We start with a nanobody of 114 residues, modelled against the PH domain of zebrafish pleckstrin homology domain-containing family J member 1. Every structure and every verdict on binding here comes from prediction, and none has been measured.

The starting design reads: QVQLQESGGGLVQAGGSLRLSCAASGSKKVPSFMGWYRQAPGKQREFVAISFHGETYYAGSVKGRFTISRDNAKNTVYLQMNSLEPEDTAVYYCNVLIGNQFYWGQGTQVTVSA

The target reads: PTQRAAELGMRGPKKGDVVKKRFVKLIVNFLFYFRTDEDEPIGALLLEQCRVEREDLQVFSIVFLDEAERKYLFECDSQEQCAEWIDAIIKASY

Numbering runs sequentially along each chain, without an antibody scheme. The nanobody lies across target strands rich in hydrophobic side chains, beside an acidic loop. From CDR1, binder F33 rests on target F32, S32 meets P41, and K29 forms a salt bridge with D39. From CDR2, I50 touches target F30, while F52 covers F32, P41, G43 and A44.

In CDR3, L97 contacts target F34 and P41, N100 lies against F34 and makes a backbone hydrogen bond to K25, and F102 spans K25, I27 and F32. The framework joins in too, with Y37 on target V28, F47 on N29 and L46, and W104 on I27 and V28. We call the best design so far the baseline, and each trial is built on it.

The first trial, G99T in CDR3, scores below the baseline. The glycine only grazes target F34, D39 and P41, yet with threonine the model finds no reliable placement for the nanobody. Branching so near the backbone may suit this loop poorly, though the contacts do not settle the matter.

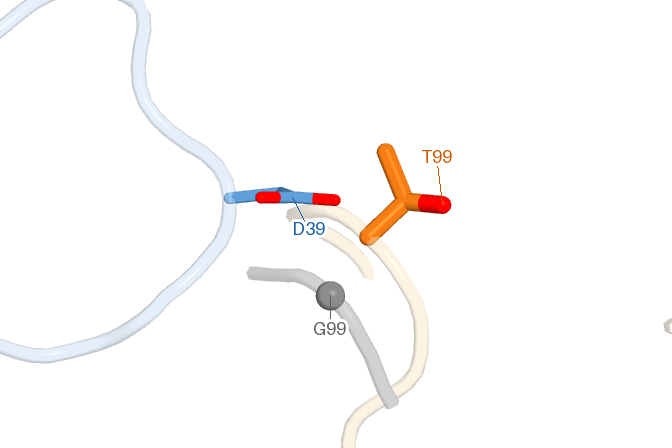
G99T is shown near target D39, with the old side chain gray, the new one orange and target residues blue, as in all the close-ups. Dashes in these pictures mark polar contacts in a single prediction; the text goes by what most predictions agree on, which may be fewer bonds.

Next comes I50V in CDR2, and the modelled interface improves. Both side chains rest on target F30, so no new partner explains the gain. Valine is one carbon shorter and may simply fit more comfortably against the ring. I50V joins the baseline.

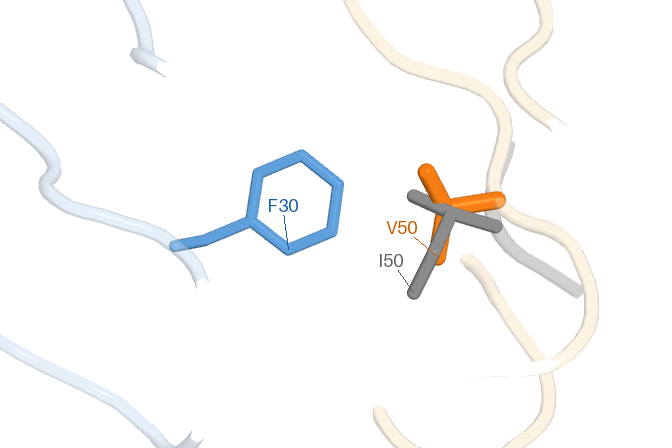
I50V is shown beside target F30.

Trial 3 combines H53Y/G99R/N100R and is predicted to improve binding. In CDR2, H53 only brushes target P41 and I42, whereas tyrosine lies against P41 and hydrogen-bonds to its backbone and to E40. R99 settles against target D39. R100 keeps the bond to K25 and the contact with F34, reaches F23 and D39, and hydrogen-bonds to the backbone of T36 and E38.

Arginine plausibly suits this spot, with a long stem for the aromatic rings and a polar tip for the loop. Meanwhile, binder S32 trades its P41 contact for a hydrogen bond to E40, and K29 loses its salt bridge. We cannot divide the credit among the replacements, and all three are carried forward.

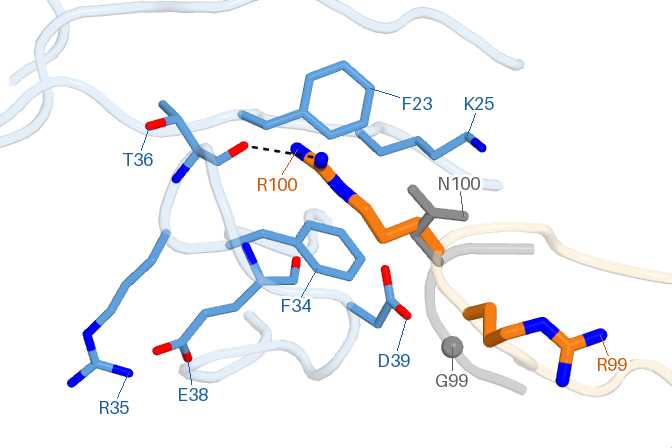
N100R and G99R are shown with target F23, K25, F34 and the loop residues R35, T36, E38 and D39.

With R99N, the predicted binding is essentially unchanged. Asparagine leans on target D39 as arginine does, and framework R45 picks up a contact with target P1. A positive charge at 99 therefore seems dispensable, even beside an aspartate. The baseline keeps R99.

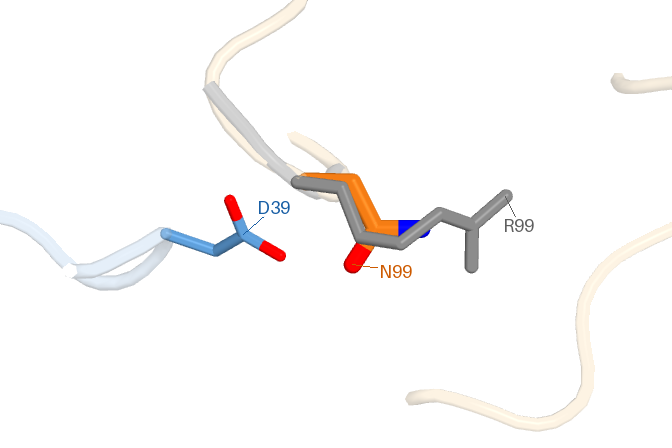
R99N is shown next to target D39.

V50W is computed to be unfavorable. Valine sits against target F30, but with tryptophan the complex has no dependable arrangement. The large double ring probably needs more room than this position offers, which agrees with valine outscoring isoleucine.

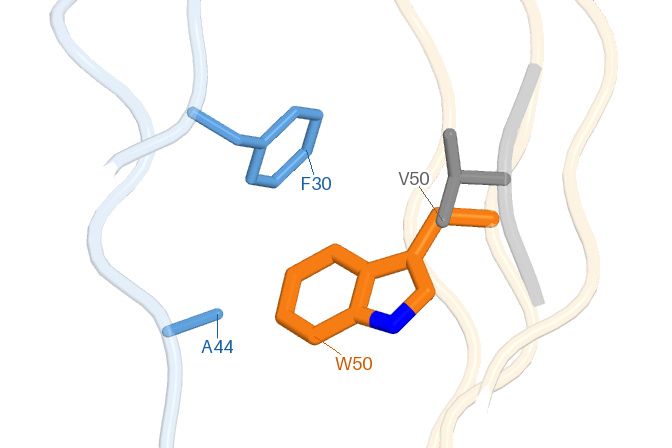
V50W is shown with target F30 and A44.

In trial 6, R100D, the modelled interface deteriorates. Aspartate keeps the backbone bond to target K25 and adds a main-chain bond with D39, but gives up the packing on F23, F34 and D39 and the bonds to T36 and E38. Binder L97 also leaves F34 and F102 leaves K25, although Y37 gains a hydrogen bond to N29. A short, negative side chain seems a poor match for aromatic rings beside an acidic loop.

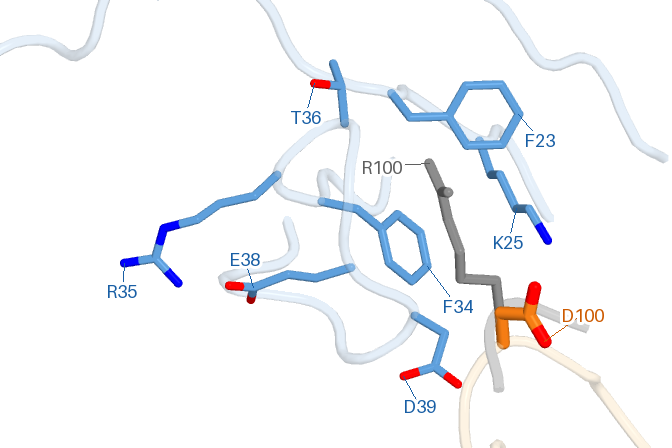
R100D is shown among target F23, K25, F34, T36, E38 and D39.

The combination F33W/F52W/Y53R is expected to be a weaker binder. W33 adds target F30 to its contact with F32. R53 forms a salt bridge with E40 and bonds to the backbone of P41 and I42, but lacks tyrosine's packing on P41. W52 holds P41 and G43 while losing F32 and A44. Elsewhere, binder V50 comes off F30 and F47 off N29. The bulkier rings may disturb the fit, but no single replacement can be blamed.

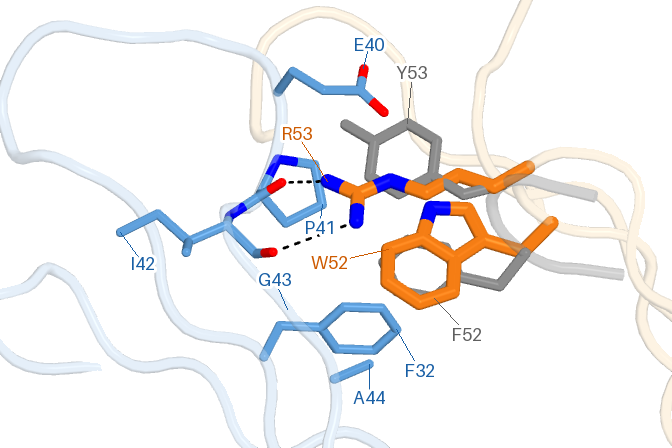
F52W and Y53R are shown with target F32, E40, P41, I42, G43 and A44.

Trial 8, F52M, scores below the baseline. Methionine retains target A44 and finds F30, but lets go of F32, P41 and G43. Proline, glycine and alanine present a shallow surface, which a flat ring likely covers better than a flexible chain.

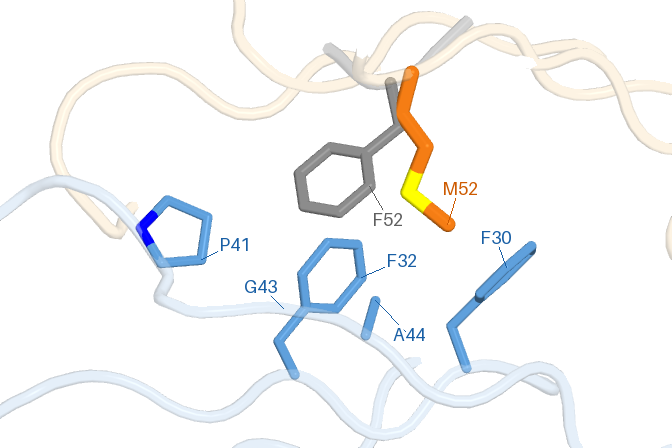
F52M is shown against target F30, F32, P41, G43 and A44.

F33Y in CDR1 is predicted to impair binding. Either ring lies on target F32, so the contacts offer no explanation. One possibility is that the added hydroxyl enters hydrophobic surroundings without finding a partner.

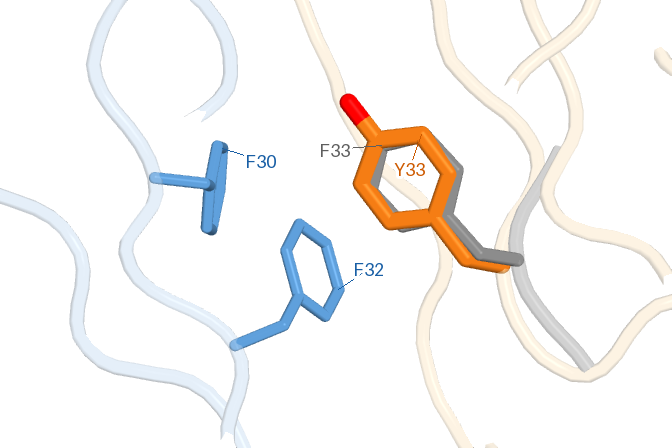
F33Y is shown beside target F30 and F32.

R100S is computed to be unfavorable. Serine preserves the backbone bond to target K25, still touches F34 and D39, and adds a main-chain bond with D39. It cannot reach F23, however, and the bonds to T36 and E38 disappear. Since neutral serine falls short as aspartate does, arginine's reach probably matters, beyond merely avoiding a negative charge.

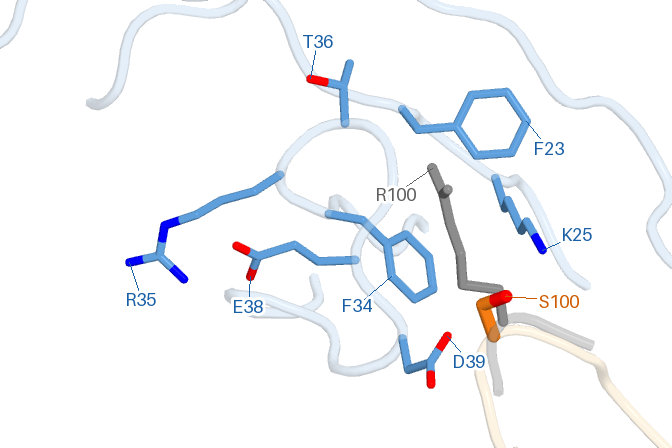
R100S is shown among target F23, K25, F34, T36, E38 and D39.

With N95Q in CDR3, the modelled interface deteriorates. Asparagine and glutamine both make only glancing contact with target I27, so the cause is not evident. The longer side chain might disturb the nanobody's own packing at the base of the loop.

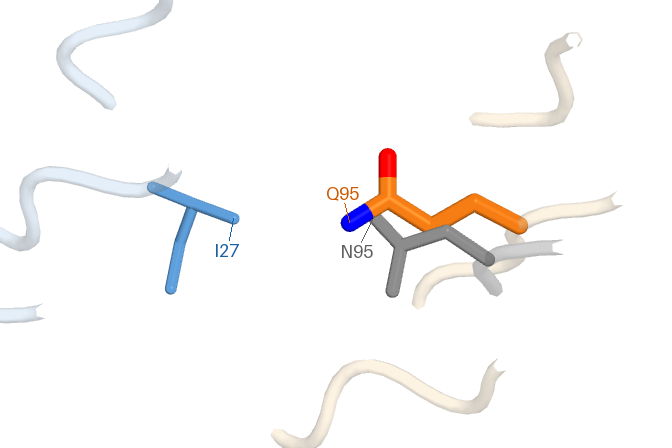
N95Q is shown near target I27.

Trial 12, V50L/Y53R/N95E, scores far below the baseline. No convincing binding geometry remains, so we cannot say what becomes of V50's contact with target F30 or Y53's hold on E40 and P41. The trial enlarges position 50, removes the ring at 53 and puts a charge near hydrophobic target I27. Any of these could contribute.

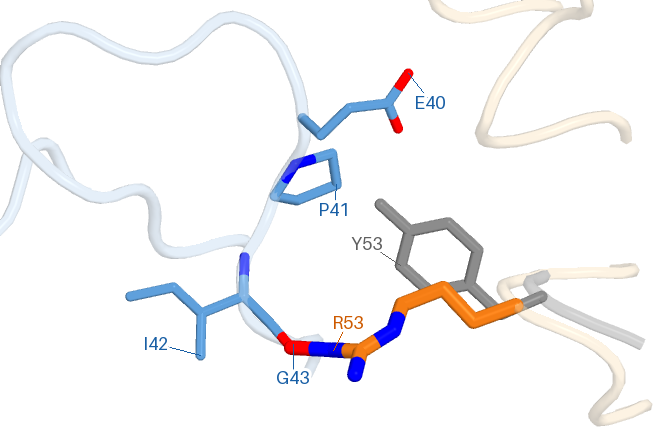
Y53R is shown with target E40, P41, I42 and G43.

F33I/R100Y/F102R is expected to be a much weaker binder, and again the model cannot place the nanobody with confidence. Both F33 and F102 lose their rings beside target F32, and position 102 brings a positive charge toward K25 and I27. Tyrosine at 100 is also unlikely to reproduce arginine's bonds to the loop. These are plausible costs, but the trial does not separate them.

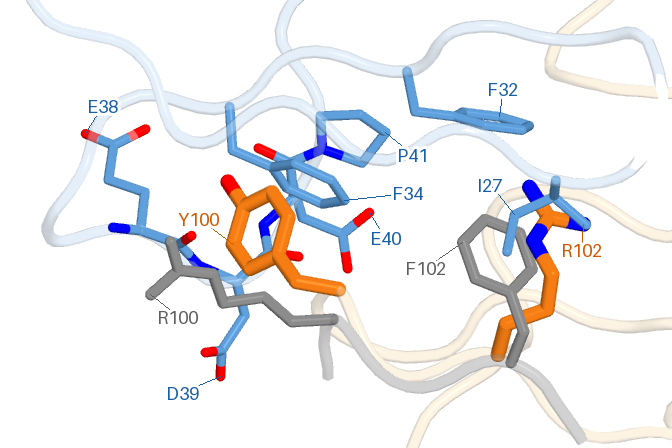
R100Y and F102R, laid onto the earlier design's pose, are shown with target I27, F32, F34 and E38 through P41.

F52G is predicted to impair binding severely. Glycine removes the whole side chain that covers target F32, P41, G43 and A44, and no trustworthy pose survives. It may loosen CDR2 as well. Because this replacement comes alone, it is good evidence that the modelled complex depends on position 52.

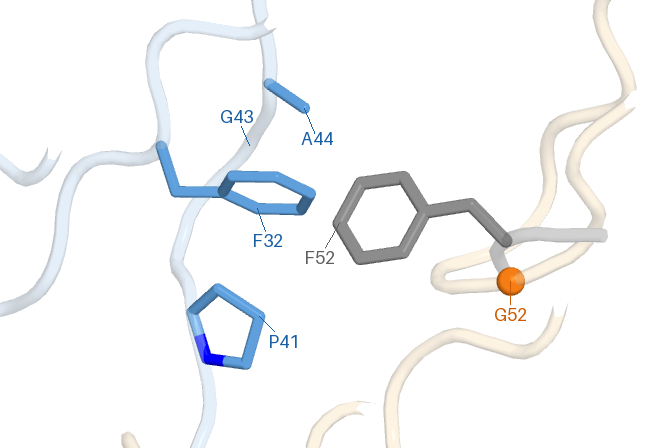
F52G is shown opposite target F32, P41, G43 and A44.

F52V scores below the baseline, though less drastically than glycine. The nanobody's placement is again uncertain. Valine offers some hydrophobic bulk, but presumably cannot stretch from target P41 to A44. Together with methionine, it suggests that hydrophobicity is not enough here and that shape counts.

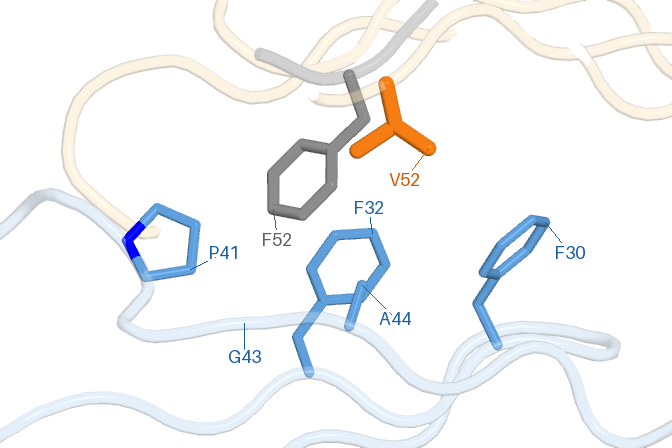
F52V is shown with target F30, F32, P41, G43 and A44.

Trial 16, V50I/F52Y/L97Y, is computed to be strongly unfavorable, and yields no reliable complex to inspect. It restores the larger side chain against target F30 and puts tyrosines at two positions that contact P41. Crowding or buried hydroxyls could be responsible, but we cannot judge either tyrosine by itself.

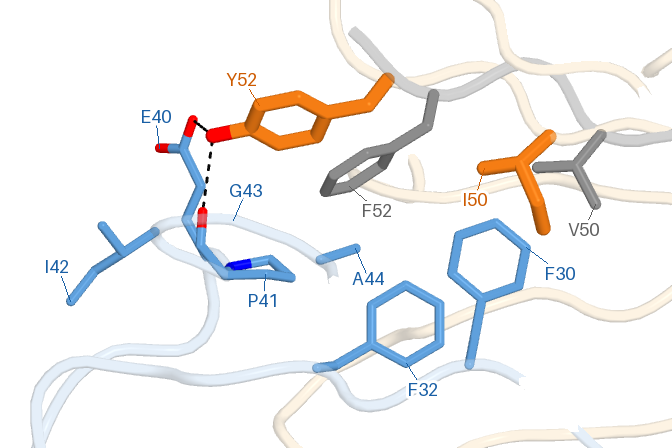
F52Y and V50I are shown with target F30, F32 and E40 through A44.

With F102M in CDR3, the modelled interface improves greatly. Methionine keeps target I27 and F32 and releases K25. Framework Y37 now packs against target N29 and hydrogen-bonds to it, while binder F52 loses its contact with F32.

A flexible hydrophobic chain may fit between I27 and F32 better than a rigid ring, letting the nanobody settle differently. The Y37 bond is unlikely to be the whole explanation, because it also appears with R100D. F102M enters the baseline.

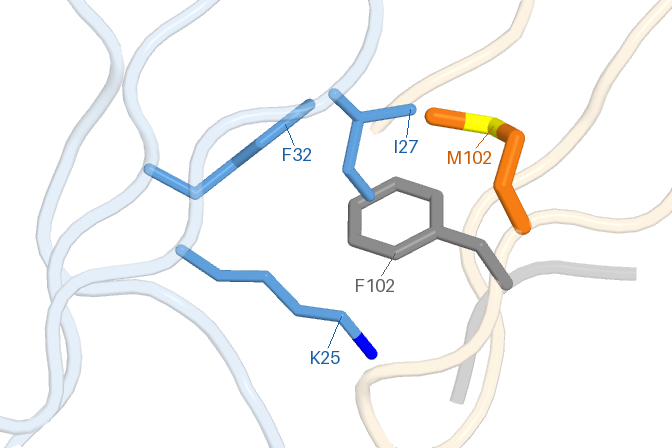
F102M is shown with target K25, I27 and F32.

K29S/V30A/V50I scores far below this new baseline. In CDR1, K29 merely skims target E40 and serine makes no lasting contact, while position 30 has no steady partner before or after. I50 still meets target F30. Elsewhere, binder S32 loses its bond to E40, F47 leaves N29, and Y57 in CDR2 leaves L46. R99 gains a salt bridge with D39, which evidently does not compensate. The scattered losses suggest a shift in seating, with no single cause isolated.

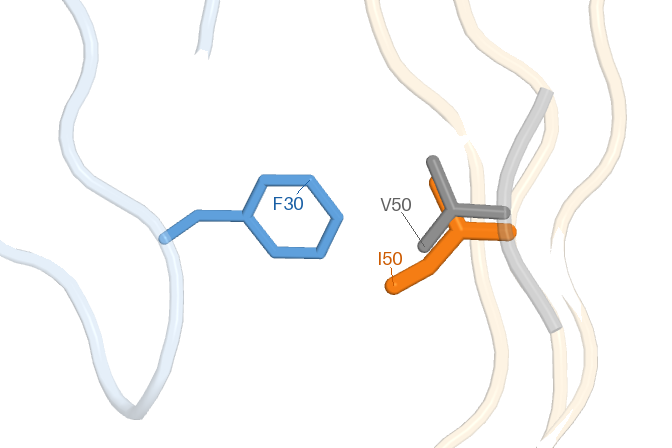
V50I is shown against target F30.

S32A/V50I/I98D is expected to be a weaker binder. Alanine lacks the hydroxyl that bonds to target E40 and now hardly reaches it. I50 stays on F30, position 98 in CDR3 has no persistent contact in either form, and binder Y37 loses its packing on N29. The missing hydrogen bond is a plausible cost, but so is the return to isoleucine, which scores below valine when compared alone. The baseline stands.

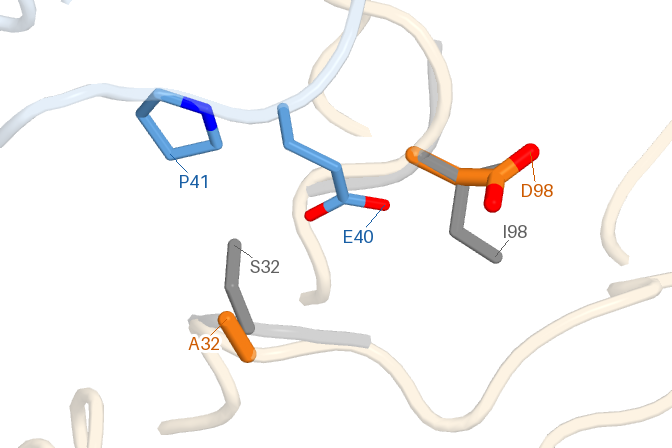
S32A and I98D are shown near target E40 and P41.

The best design overall is therefore the one from trial 17, carrying I50V/H53Y/G99R/N100R/F102M. It scores far above the start, and its interface is predicted with confidence.

Its sequence is: QVQLQESGGGLVQAGGSLRLSCAASGSKKVPSFMGWYRQAPGKQREFVAVSFYGETYYAGSVKGRFTISRDNAKNTVYLQMNSLEPEDTAVYYCNVLIRRQMYWGQGTQVTVSA

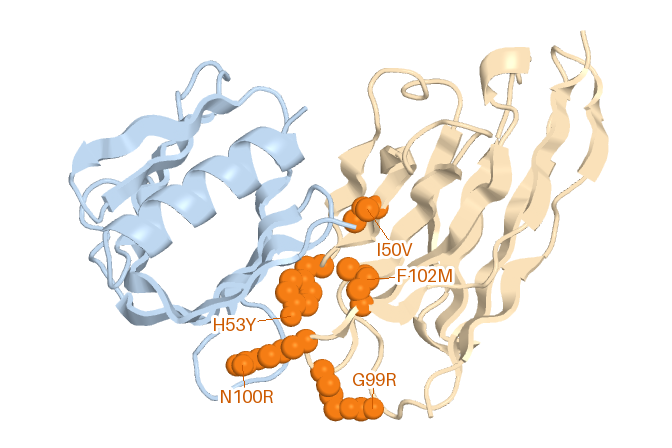
The whole final complex is shown with the target pale blue, the binder pale orange and the side chains that differ from the start as orange spheres.

So what does this target want? On its hydrophobic strands, the predictions favor closely fitted nonpolar side chains: a small valine at binder position 50 against F30, phenylalanine at 33 against F30 and F32, and a flexible methionine at 102 against I27 and F32. At 52 they favor phenylalanine lying over P41, G43 and A44. Binder L97, Y37, F47, Y57 and W104 complete this surface, though none is tested alone.

Along the acidic loop, the predictions favor a long arginine at 100, packing on target F23 and F34 and bonding to the backbone of R35, T36 and E38. The best design also has Y53 on target P41 and S32 bonded to E40, both supported only by combined trials. Position 99 accepts arginine or asparagine.

The predictions argue against extra bulk at 50, a small or non-aromatic residue at 52, a short one at 100, tyrosine at 33, glutamine at 95 and threonine at 99. Nor does an added salt bridge guarantee progress, since the variants that gain one here also lose packing and score lower.